Engineer: The target is a bacterial GDP-mannose pyrophosphatase: MNKAIVNHTALIRKGRVFDFYAENVTLPNGVTMDMEVIRHPGAAAIVAVLDDGRILLLKQYRHAVGGFIWEIPAGTLDPGEDVDTCAARELTEETGYTAGQIEKLAEILPLPAYSDERIYLYLATGLSLAEQNLDEDELLFVHPVALSDALGMVADGTIQDAKTIAGLHLAAARLVKPENVQR

The starting nanobody, numbered sequentially along its chain, is: DVQLVESGGGLVQPGGSLRLSCAYSGSNIGGLSADWYRQAPGKERELVAGIQSRDGIEADSTNYADSVKGRFTISRDSAKNTVYLQMNSLKPEDTAVYYCNAILLQGKEASEYWGQGTQVTVSS

The predicted pose of the binder on its target:
């Protein structure tokens, strides 16, 4: 048996963003157990770089962790929405900037122990100011920060958000051009 | 009506110390987060230090820019609705206008506020 068998699935709660299930499964090693699983539509997260090299960080309130944390802009895919479209839309809605260019950095699994959420990480450049359009349940404040300072905030523990840590480091690697190589 | 007022700037010799204060007031007001920024002449505003409360956590979370670590200390006194920046071993490079930024909760509404700035000048 190369794959778990799902013996029974019960919807515990249909949430605003994700659905919560209890599943009885038989694992490939033959163990049968109950598991809690979150089914999530996926999200895009964006490292948006201003022409002066600062990136757009957010101070965003997260009830689940009890306060404001530092994050890159991010948001959940709408039903049927293309991930590139989601990245562009969420960047503008949360920060008020549109990007001239966006490119995919990576896909990450933030919580695979109990969620199928996938986050698509993007690098956005060529930013132009537009109009912010926050949902009424979004509490966030935009802070441009030099990329080197943001990386320092990761190192000192100021930034603890996993998608932000990953995004910042992948963006930094993409933005650095190889110096002249000595042989 | 929310008010956020900085104080404690001034002229100091290299190696000296200053303590900046950021006091906030208003009916049913609480501080969720505060940062100190600085802007030197001809430079961009930069984050210097931050302090944030966490629900269910006794100690505040603090962060510092590398240029000030070990010299500056951010702290708060919840009873006085005040955030402090203790600046020790001051250098000419610390000369800047220092701004307090705070996220304050009044009732159920959280908003971000900036102070008008306080000048710190470090020169012999």
């Amino acid at each position: 048996m190369n794959k778990a068998i799902v013996n029974h699935t019960a919807l515990i709660r249909k949430g605003r963003v994700f659905d919560f299930y209890a599943e009885n499964v038989t694992l490939p090693n033959g163990v049968t157990m109950d598991m809690e699983v979150i089914r999530h539509p996926g999200a895009a997260a964006i490292v948006a770089v201003l022409d002066d090299g600062r990136i757009l960080l957010l101070k965003q309130y997260r009830h689940a962790v009890g306060g404001f944390i530092w994050e890159i802009p991010a948001g959940t895919l709408d039903p049927g929405e293309d991930v590139d479209t989601c990245a562009a839309r969420e960047l503008t809605e949360e920060t008020g900037y549109t990007a001239g260019q966006i490119e995919k950095l990576a896909e990450i699994l933030p919580l695979p122990a109990y969620s199928d959420e996938r986050i698509y990480l993007y690098l956005a450049t060529g930013l132009s100011l537009a109009e912010q359009n926050l949902d009424e349940d979004e509490l966030l404040f935009v802070h441009p920060v030099a990329l080197s300072d943001a990386l320092g905030m990761v190192a000192d523990g100021t930034i603890q958000d996993a998608k932000t840590i990953a995004g910042l480091h992948l963006a930094a690697a993409r933005l650095v051009k190889p110096e002249n190589v000595q042989r | 009506d929310v008010q956020l007022v900085e104080s404690g700037g001034g002229l100091v010799q290299p190696g000296g110390s200053l303590r900046l204060s950021c006091a906030y007031s208003g009916s049913n007001i609480g501080g969720l987060s505060a940062d100190w920024y600085r802007q030197a002449p001809g430079k961009e505003r930069e984050l210097v230090a931050g302090i944030q409360s966490r629900d269910g956590i006794e100690a505040d979370s603090t962060n510092y820019a590398d240029s000030v670590k070990g010299r500056f200390t951010i702290s708060r006194d919840s009873a006085k609705n005040t955030v402090y920046l203790q600046m020790n071993s001051l250098k000419p490079e610390d000369t800047a206008v220092y701004y307090c930024n705070a996220i304050l909760l009044q009732g159920k509404e959280a908003s971000e506020y900036w102070g008008q700035g306080t000048q710190v000048t470090v020169s012999s």

Analyst: Every structure and outcome here is a model's prediction, and none has been checked by experiment.

Engineer: The first mutant swaps R to M at position 54, in the binder's CDR2. The arginine hydrogen-bonds to the backbone of target F68. Does the mutant gain or lose affinity?

Analyst: It loses predicted affinity, and the model cannot place it reliably on the target. Methionine is long but has neither a charge nor a side-chain hydrogen-bond donor, which may matter beside exposed backbone. The starting design remains the parent.

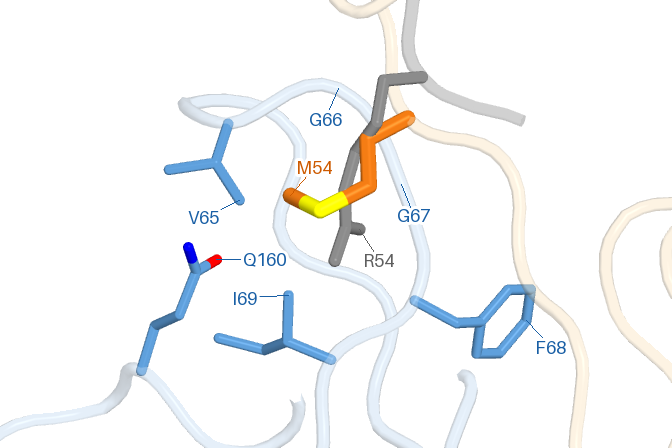
R to M at position 54 near target V65, G66 and F68, with the old side chain gray, the new one orange and target residues blue. Here and below, any dashes link polar atoms that lie close in one sampled model; the text goes by what most predictions agree on, which may be fewer bonds.

Engineer: Take the same arginine, with its bond to target F68, and swap R to K at position 54. How does binding shift, if at all?

Analyst: Predicted binding shifts upward. Lysine keeps the positive charge and bonds to the backbone of target V65 instead. That may suit this version of the loop, though the contacts don't show why one backbone partner would beat the other. This mutant becomes the parent.

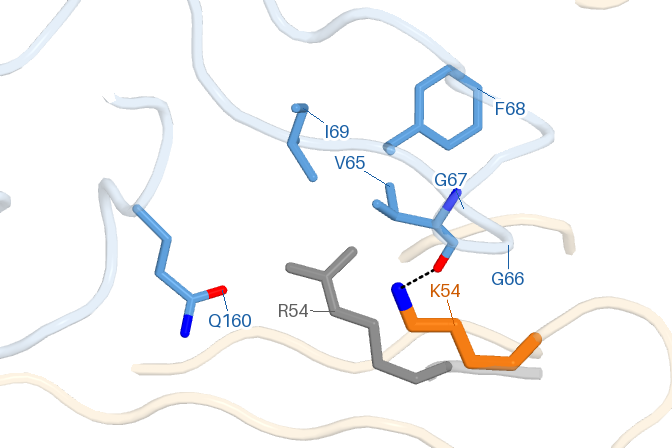
R to K at position 54, with the target stretch from V65 to I69.

Engineer: In CDR1, binder L32 rests against target F68. Is L to F at position 32 harmful or helpful to the complex?

Analyst: Harmful, the model says. The phenylalanine finds no lasting contact, binder Q52 loses its packing and backbone bond with target F68, and binder D66 leaves target D156. Binder Y37 and I103 gain packing against target H143 and K59, but binder E44 nears the like-charged target D52. The ring probably fits poorly and shifts the binder, so L32 stays.

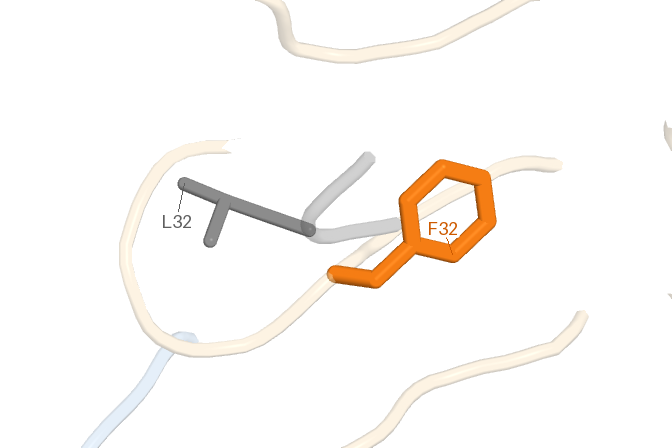
L to F at position 32, with the old binder laid onto the new pose and no target residue near enough to draw.

Engineer: Binder S111, in CDR3, only grazes target F141. With S to G at position 111, is the binder stronger or weaker than the parent?

Analyst: Much weaker in the prediction, with no dependable binding pose. Losing so light a contact hardly explains that. Glycine may loosen the backbone that positions neighboring binder residues 110 and 112. We keep serine.

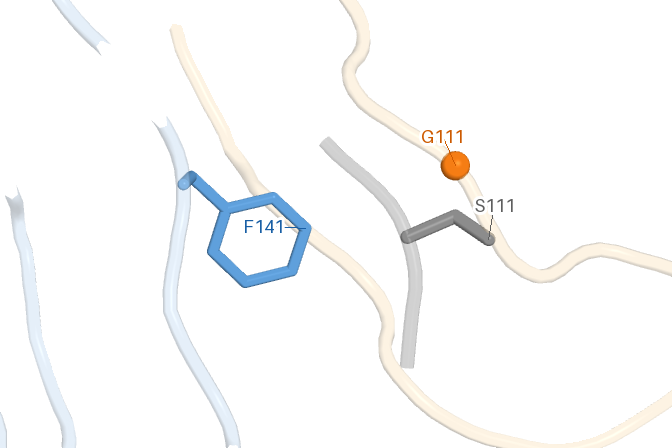
S to G at position 111 near target F141, with the mutant laid onto the parent's pose.

Engineer: Binder D55, in CDR2, hydrogen-bonds to target Y61 and H63. It also lies against target G66, with a bond between their backbones. Is D to F at position 55 likely to make the binder stickier?

Analyst: Yes, it is predicted to be stickier. The bonds to Y61 and H63 go, but the ring leans on H63 and the backbone bond to G66 survives. Binder I103 also gains contact with target K59. An uncharged side chain may be easier to bury here than aspartate, which is costly to strip of water. F55 joins the parent.

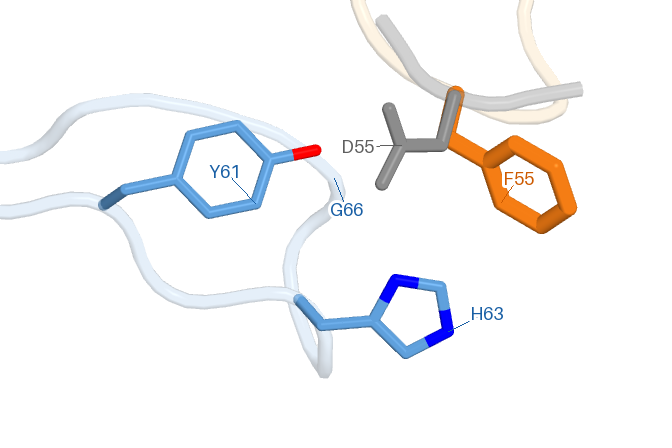
D to F at position 55, with target Y61, H63 and G66.

Engineer: In this parent, binder K54 sits against target G66. Does swapping back, K to R at position 54, gain or lose affinity?

Analyst: It loses a great deal of computed affinity. Arginine keeps the G66 contact and adds a bond to the backbone of target F68, so the contacts don't account for the drop. An extra hydrogen bond is no guarantee of improvement. Lysine stays.

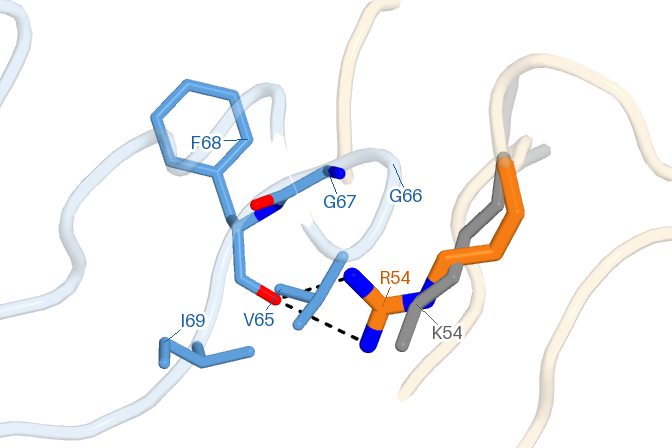
K to R at position 54, with target V65, G66 and F68.

Engineer: Binder A110, in CDR3, just brushes target L139 and F141. Which way, if any, does binding move with A to V at position 110?

Analyst: Downward, by the prediction. Valine does settle against both hydrophobic residues, but binder S33 loses its packing with target F68. A snugger fit at one spot may pull another out of place. The parent keeps alanine.

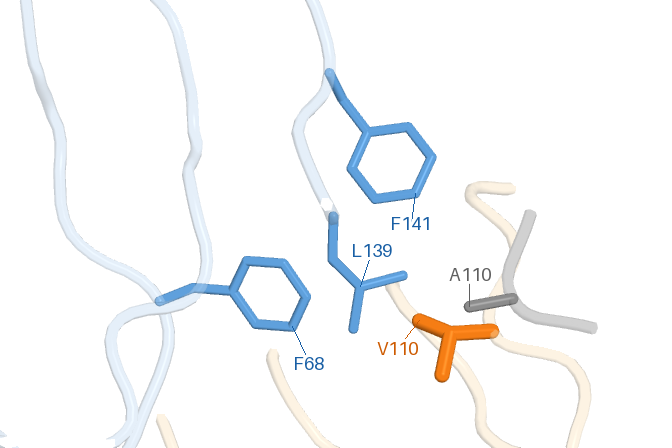
A to V at position 110, with target F68, L139 and F141.

Engineer: Binder S33, in CDR1, hydrogen-bonds to target K59 and touches target F68. Does S to L at position 33 harm or help?

Analyst: It is predicted to help. Leucine gives up the hydrogen bond and nestles against both K59 and F68. Meanwhile binder N101 gains a hydrogen bond to K59, and binder E112 forms a salt bridge with it. Leucine plausibly suits the aromatic ring and the lysine's hydrocarbon stem, leaving the charged tip to other partners. L33 is carried forward.

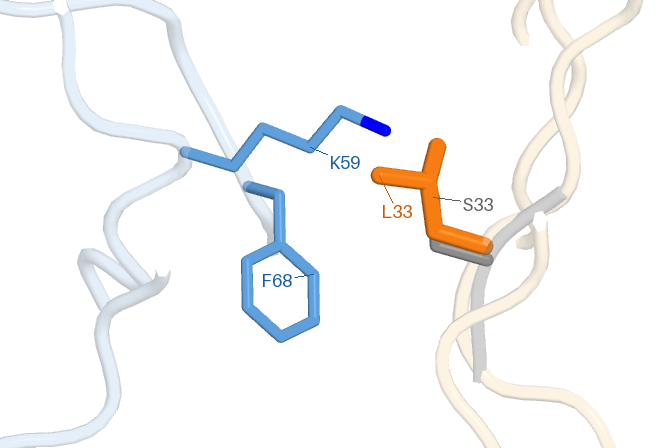
S to L at position 33, with target K59 and F68.

Engineer: The next mutant combines L to W at position 33, S to K at position 53 and K to Q at position 54. Binder L33 contacts target K59 and F68, while binder S53 skims target G66 and K54 rests on it. Stronger or weaker than the parent?

Analyst: A far weaker binder, as modelled. W33 keeps both contacts and reaches target I69 and W70. K53 still only skims G66, Q54 makes glancing contact with V65 and G66, and binder F55 comes off target H63. Tryptophan may crowd the site, or CDR2 may lose its seating, but no single swap can be blamed. None is kept.

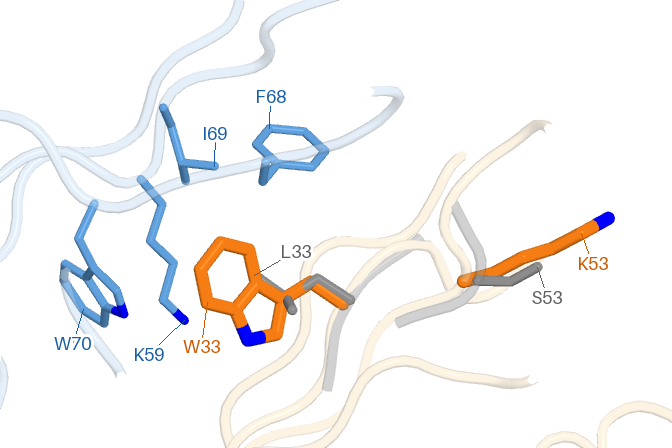
L to W at position 33 and S to K at position 53, with target K59, F68, I69 and W70.

Engineer: With L33 in the parent, binder K54 still lies against target G66. Is K to R at position 54 likely to make this version stickier?

Analyst: No, predicted binding is about unchanged. Arginine touches G66 and bonds to the backbones of target V65 and F68. The same swap is very costly with serine at binder position 33, so its effect appears to depend on the surrounding interface. The parent keeps K54.

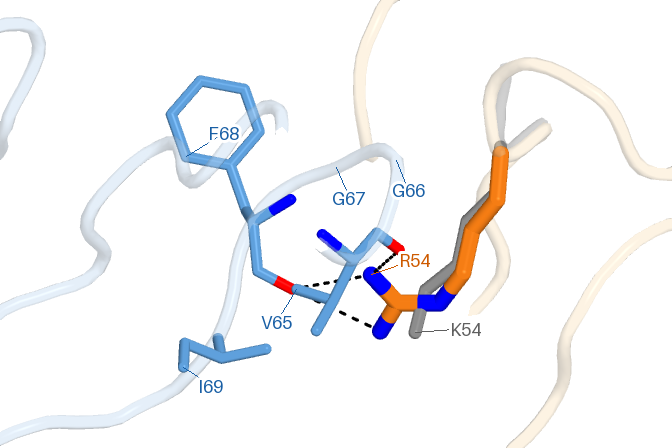
K to R at position 54 in the L33 parent, with target V65, G66 and F68.

Engineer: Binder G56, in CDR2, has no persistent contact with the target. Does G to R at position 56 gain or lose affinity?

Analyst: Neither; computed affinity is much the same. Arginine finds no lasting partner either, and probably stays exposed to solvent. Glycine remains.

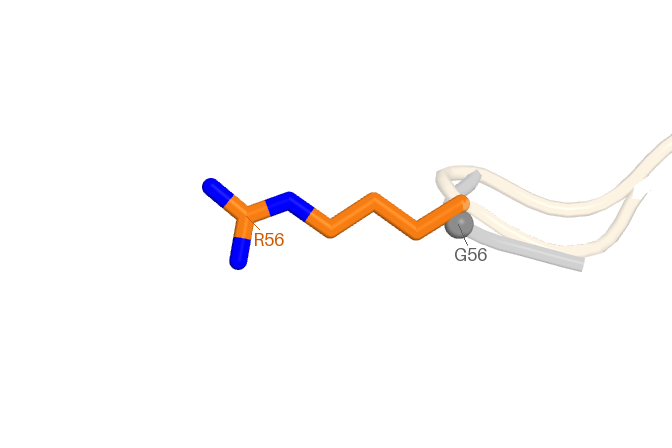
G to R at position 56, with no target residue near enough to draw.

Engineer: Now take K to R at position 54, F to T at position 55 and A to V at position 110 together. Binder K54 contacts target G66. Binder F55 lies against target H63 and G66, with a backbone bond to G66, and binder A110 lightly touches target L139 and F141. How does binding shift, if at all?

Analyst: It shifts upward in the model. R54 keeps the G66 contact and bonds to the F68 backbone. T55 gives up H63 but keeps its contact and backbone bond with G66, and V110 fits against L139 and F141.

The credit can't be divided. R54 alone is neutral on this parent, V110 alone hurts an earlier one, and T55 never appears alone. Perhaps the changed surroundings now let valine's packing pay off. All three swaps enter the parent.

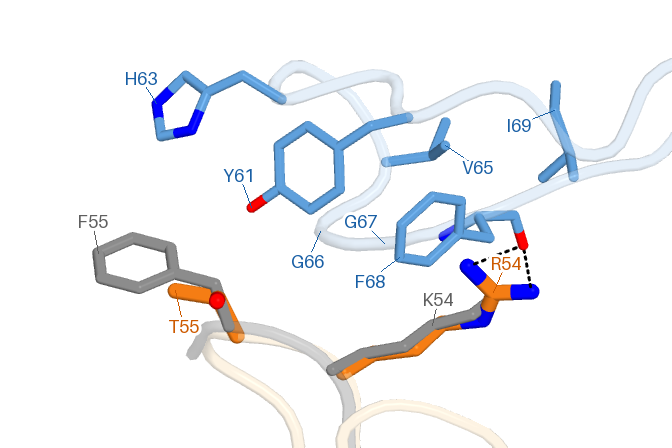
K to R at position 54 and F to T at position 55, with target Y61, H63, G66 and F68.

Engineer: Another mutant has R to N at position 54, L to D at position 105 and E to K at position 109. Binder R54 touches target G66 and bonds to the backbone of target F68. Binder L105 and E109, in CDR3, make no regular contact. Harmful or helpful?

Analyst: Very harmful, according to the prediction, and the pose is too uncertain to read contacts from. Short, neutral asparagine may fail to replace arginine, or the charge changes may disturb CDR3. These possibilities can't be separated, and the parent stands.

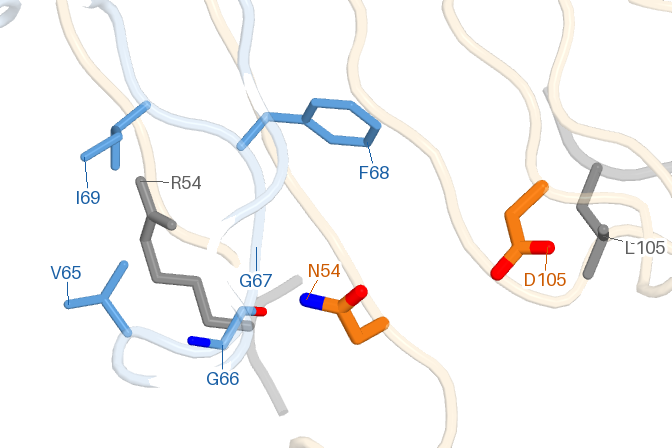
R to N at position 54 and L to D at position 105, with the mutant laid onto the parent's pose near target V65 to I69.

Engineer: Binder T55 sits against target G66 and bonds to it backbone to backbone. Does T to D at position 55 give a stronger binder or a weaker one?

Analyst: A weaker one is predicted. Aspartate keeps those contacts and even adds a hydrogen bond to target Y61. It now trails both phenylalanine and threonine in direct comparisons, suggesting that its bonds don't repay the cost of a negative charge here. T55 stays.

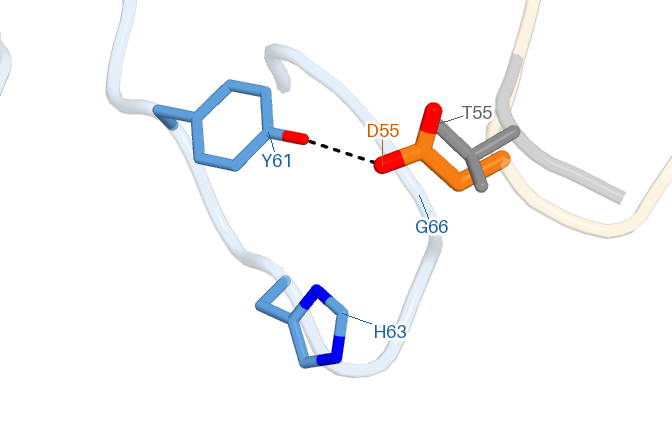
T to D at position 55, with target Y61, H63 and G66.

Engineer: Binder G56 still has no stable target contact. Is G to R at position 56 likely to make the present parent stickier?

Analyst: No, the model leaves binding about level. Arginine only grazes target H63, apparently too lightly to matter. The parent is unchanged.

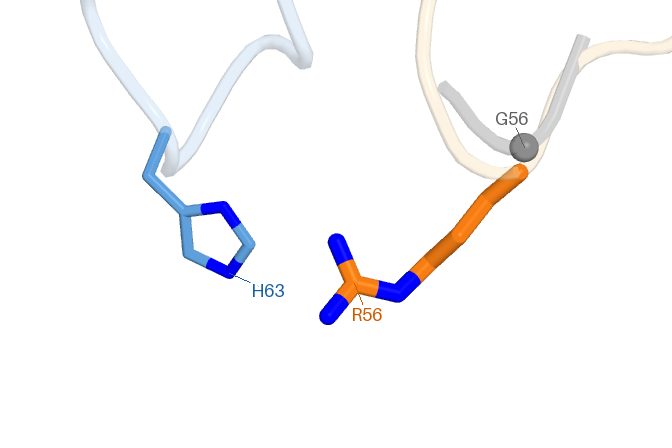
G to R at position 56, with target H63.

Engineer: Consider L to F at position 32, L to G at position 33 and S to L at position 111. Both binder leucines contact target F68, L33 also meets target K59, and binder S111 brushes target F141. Does this mutant gain or lose affinity?

Analyst: It loses predicted affinity heavily, and no trustworthy pose emerges. F32 is unfavorable alone in an earlier parent, G33 removes the side chain covering K59 and F68, and L111 adds bulk in CDR3. Any of them could contribute, and none is carried forward.

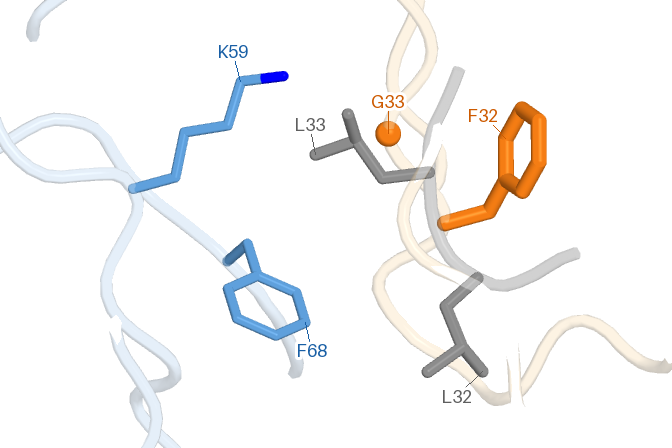
L to G at position 33 and L to F at position 32, with target K59 and F68.

Engineer: Which design comes out best overall?

Analyst: The current parent, which is predicted to bind far better than the start, with a confidently modelled interface. Its net swaps are S to L at position 33, D to T at position 55 and A to V at position 110, with position 54 back at arginine.

Its sequence is: DVQLVESGGGLVQPGGSLRLSCAYSGSNIGGLLADWYRQAPGKERELVAGIQSRTGIEADSTNYADSVKGRFTISRDSAKNTVYLQMNSLKPEDTAVYYCNAILLQGKEVSEYWGQGTQVTVSS

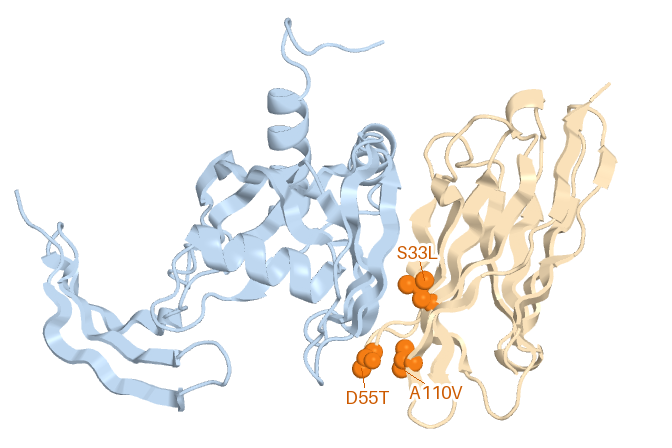
The whole final complex, with the target pale blue, the binder pale orange and side chains that differ from the start as orange spheres.

Engineer: What does this target want from a binder?

Analyst: The predictions favor hydrophobic cover for the strand residues F68, L139 and F141 of the target. Binder L32, L33 and I103 gather around F68, I103 also reaches F141, and V110 meets L139 and F141, though valine appears in an improvement only alongside other swaps. Target K59 takes nonpolar contact from binder L33 and I103, salt bridges from D35 and E112, and hydrogen bonds from Y37 and N101. Binder Y37, E112 and W114 also engage target H143.

Along the target's backbone from V65 to F68, the model favors a long, positive hydrogen-bond donor at binder position 54, with lysine or arginine preferred according to context. Binder Q52 also bonds to the F68 backbone. Position 55 does best with an uncharged residue that keeps the backbone bond to target G66, while arginine at position 56 adds nothing.

The predictions argue against phenylalanine at binder position 32, methionine at 54, aspartate at 55 and glycine at 111. They also warn against judging a swap by its added contacts, or assuming its effect carries over from one parent to the next.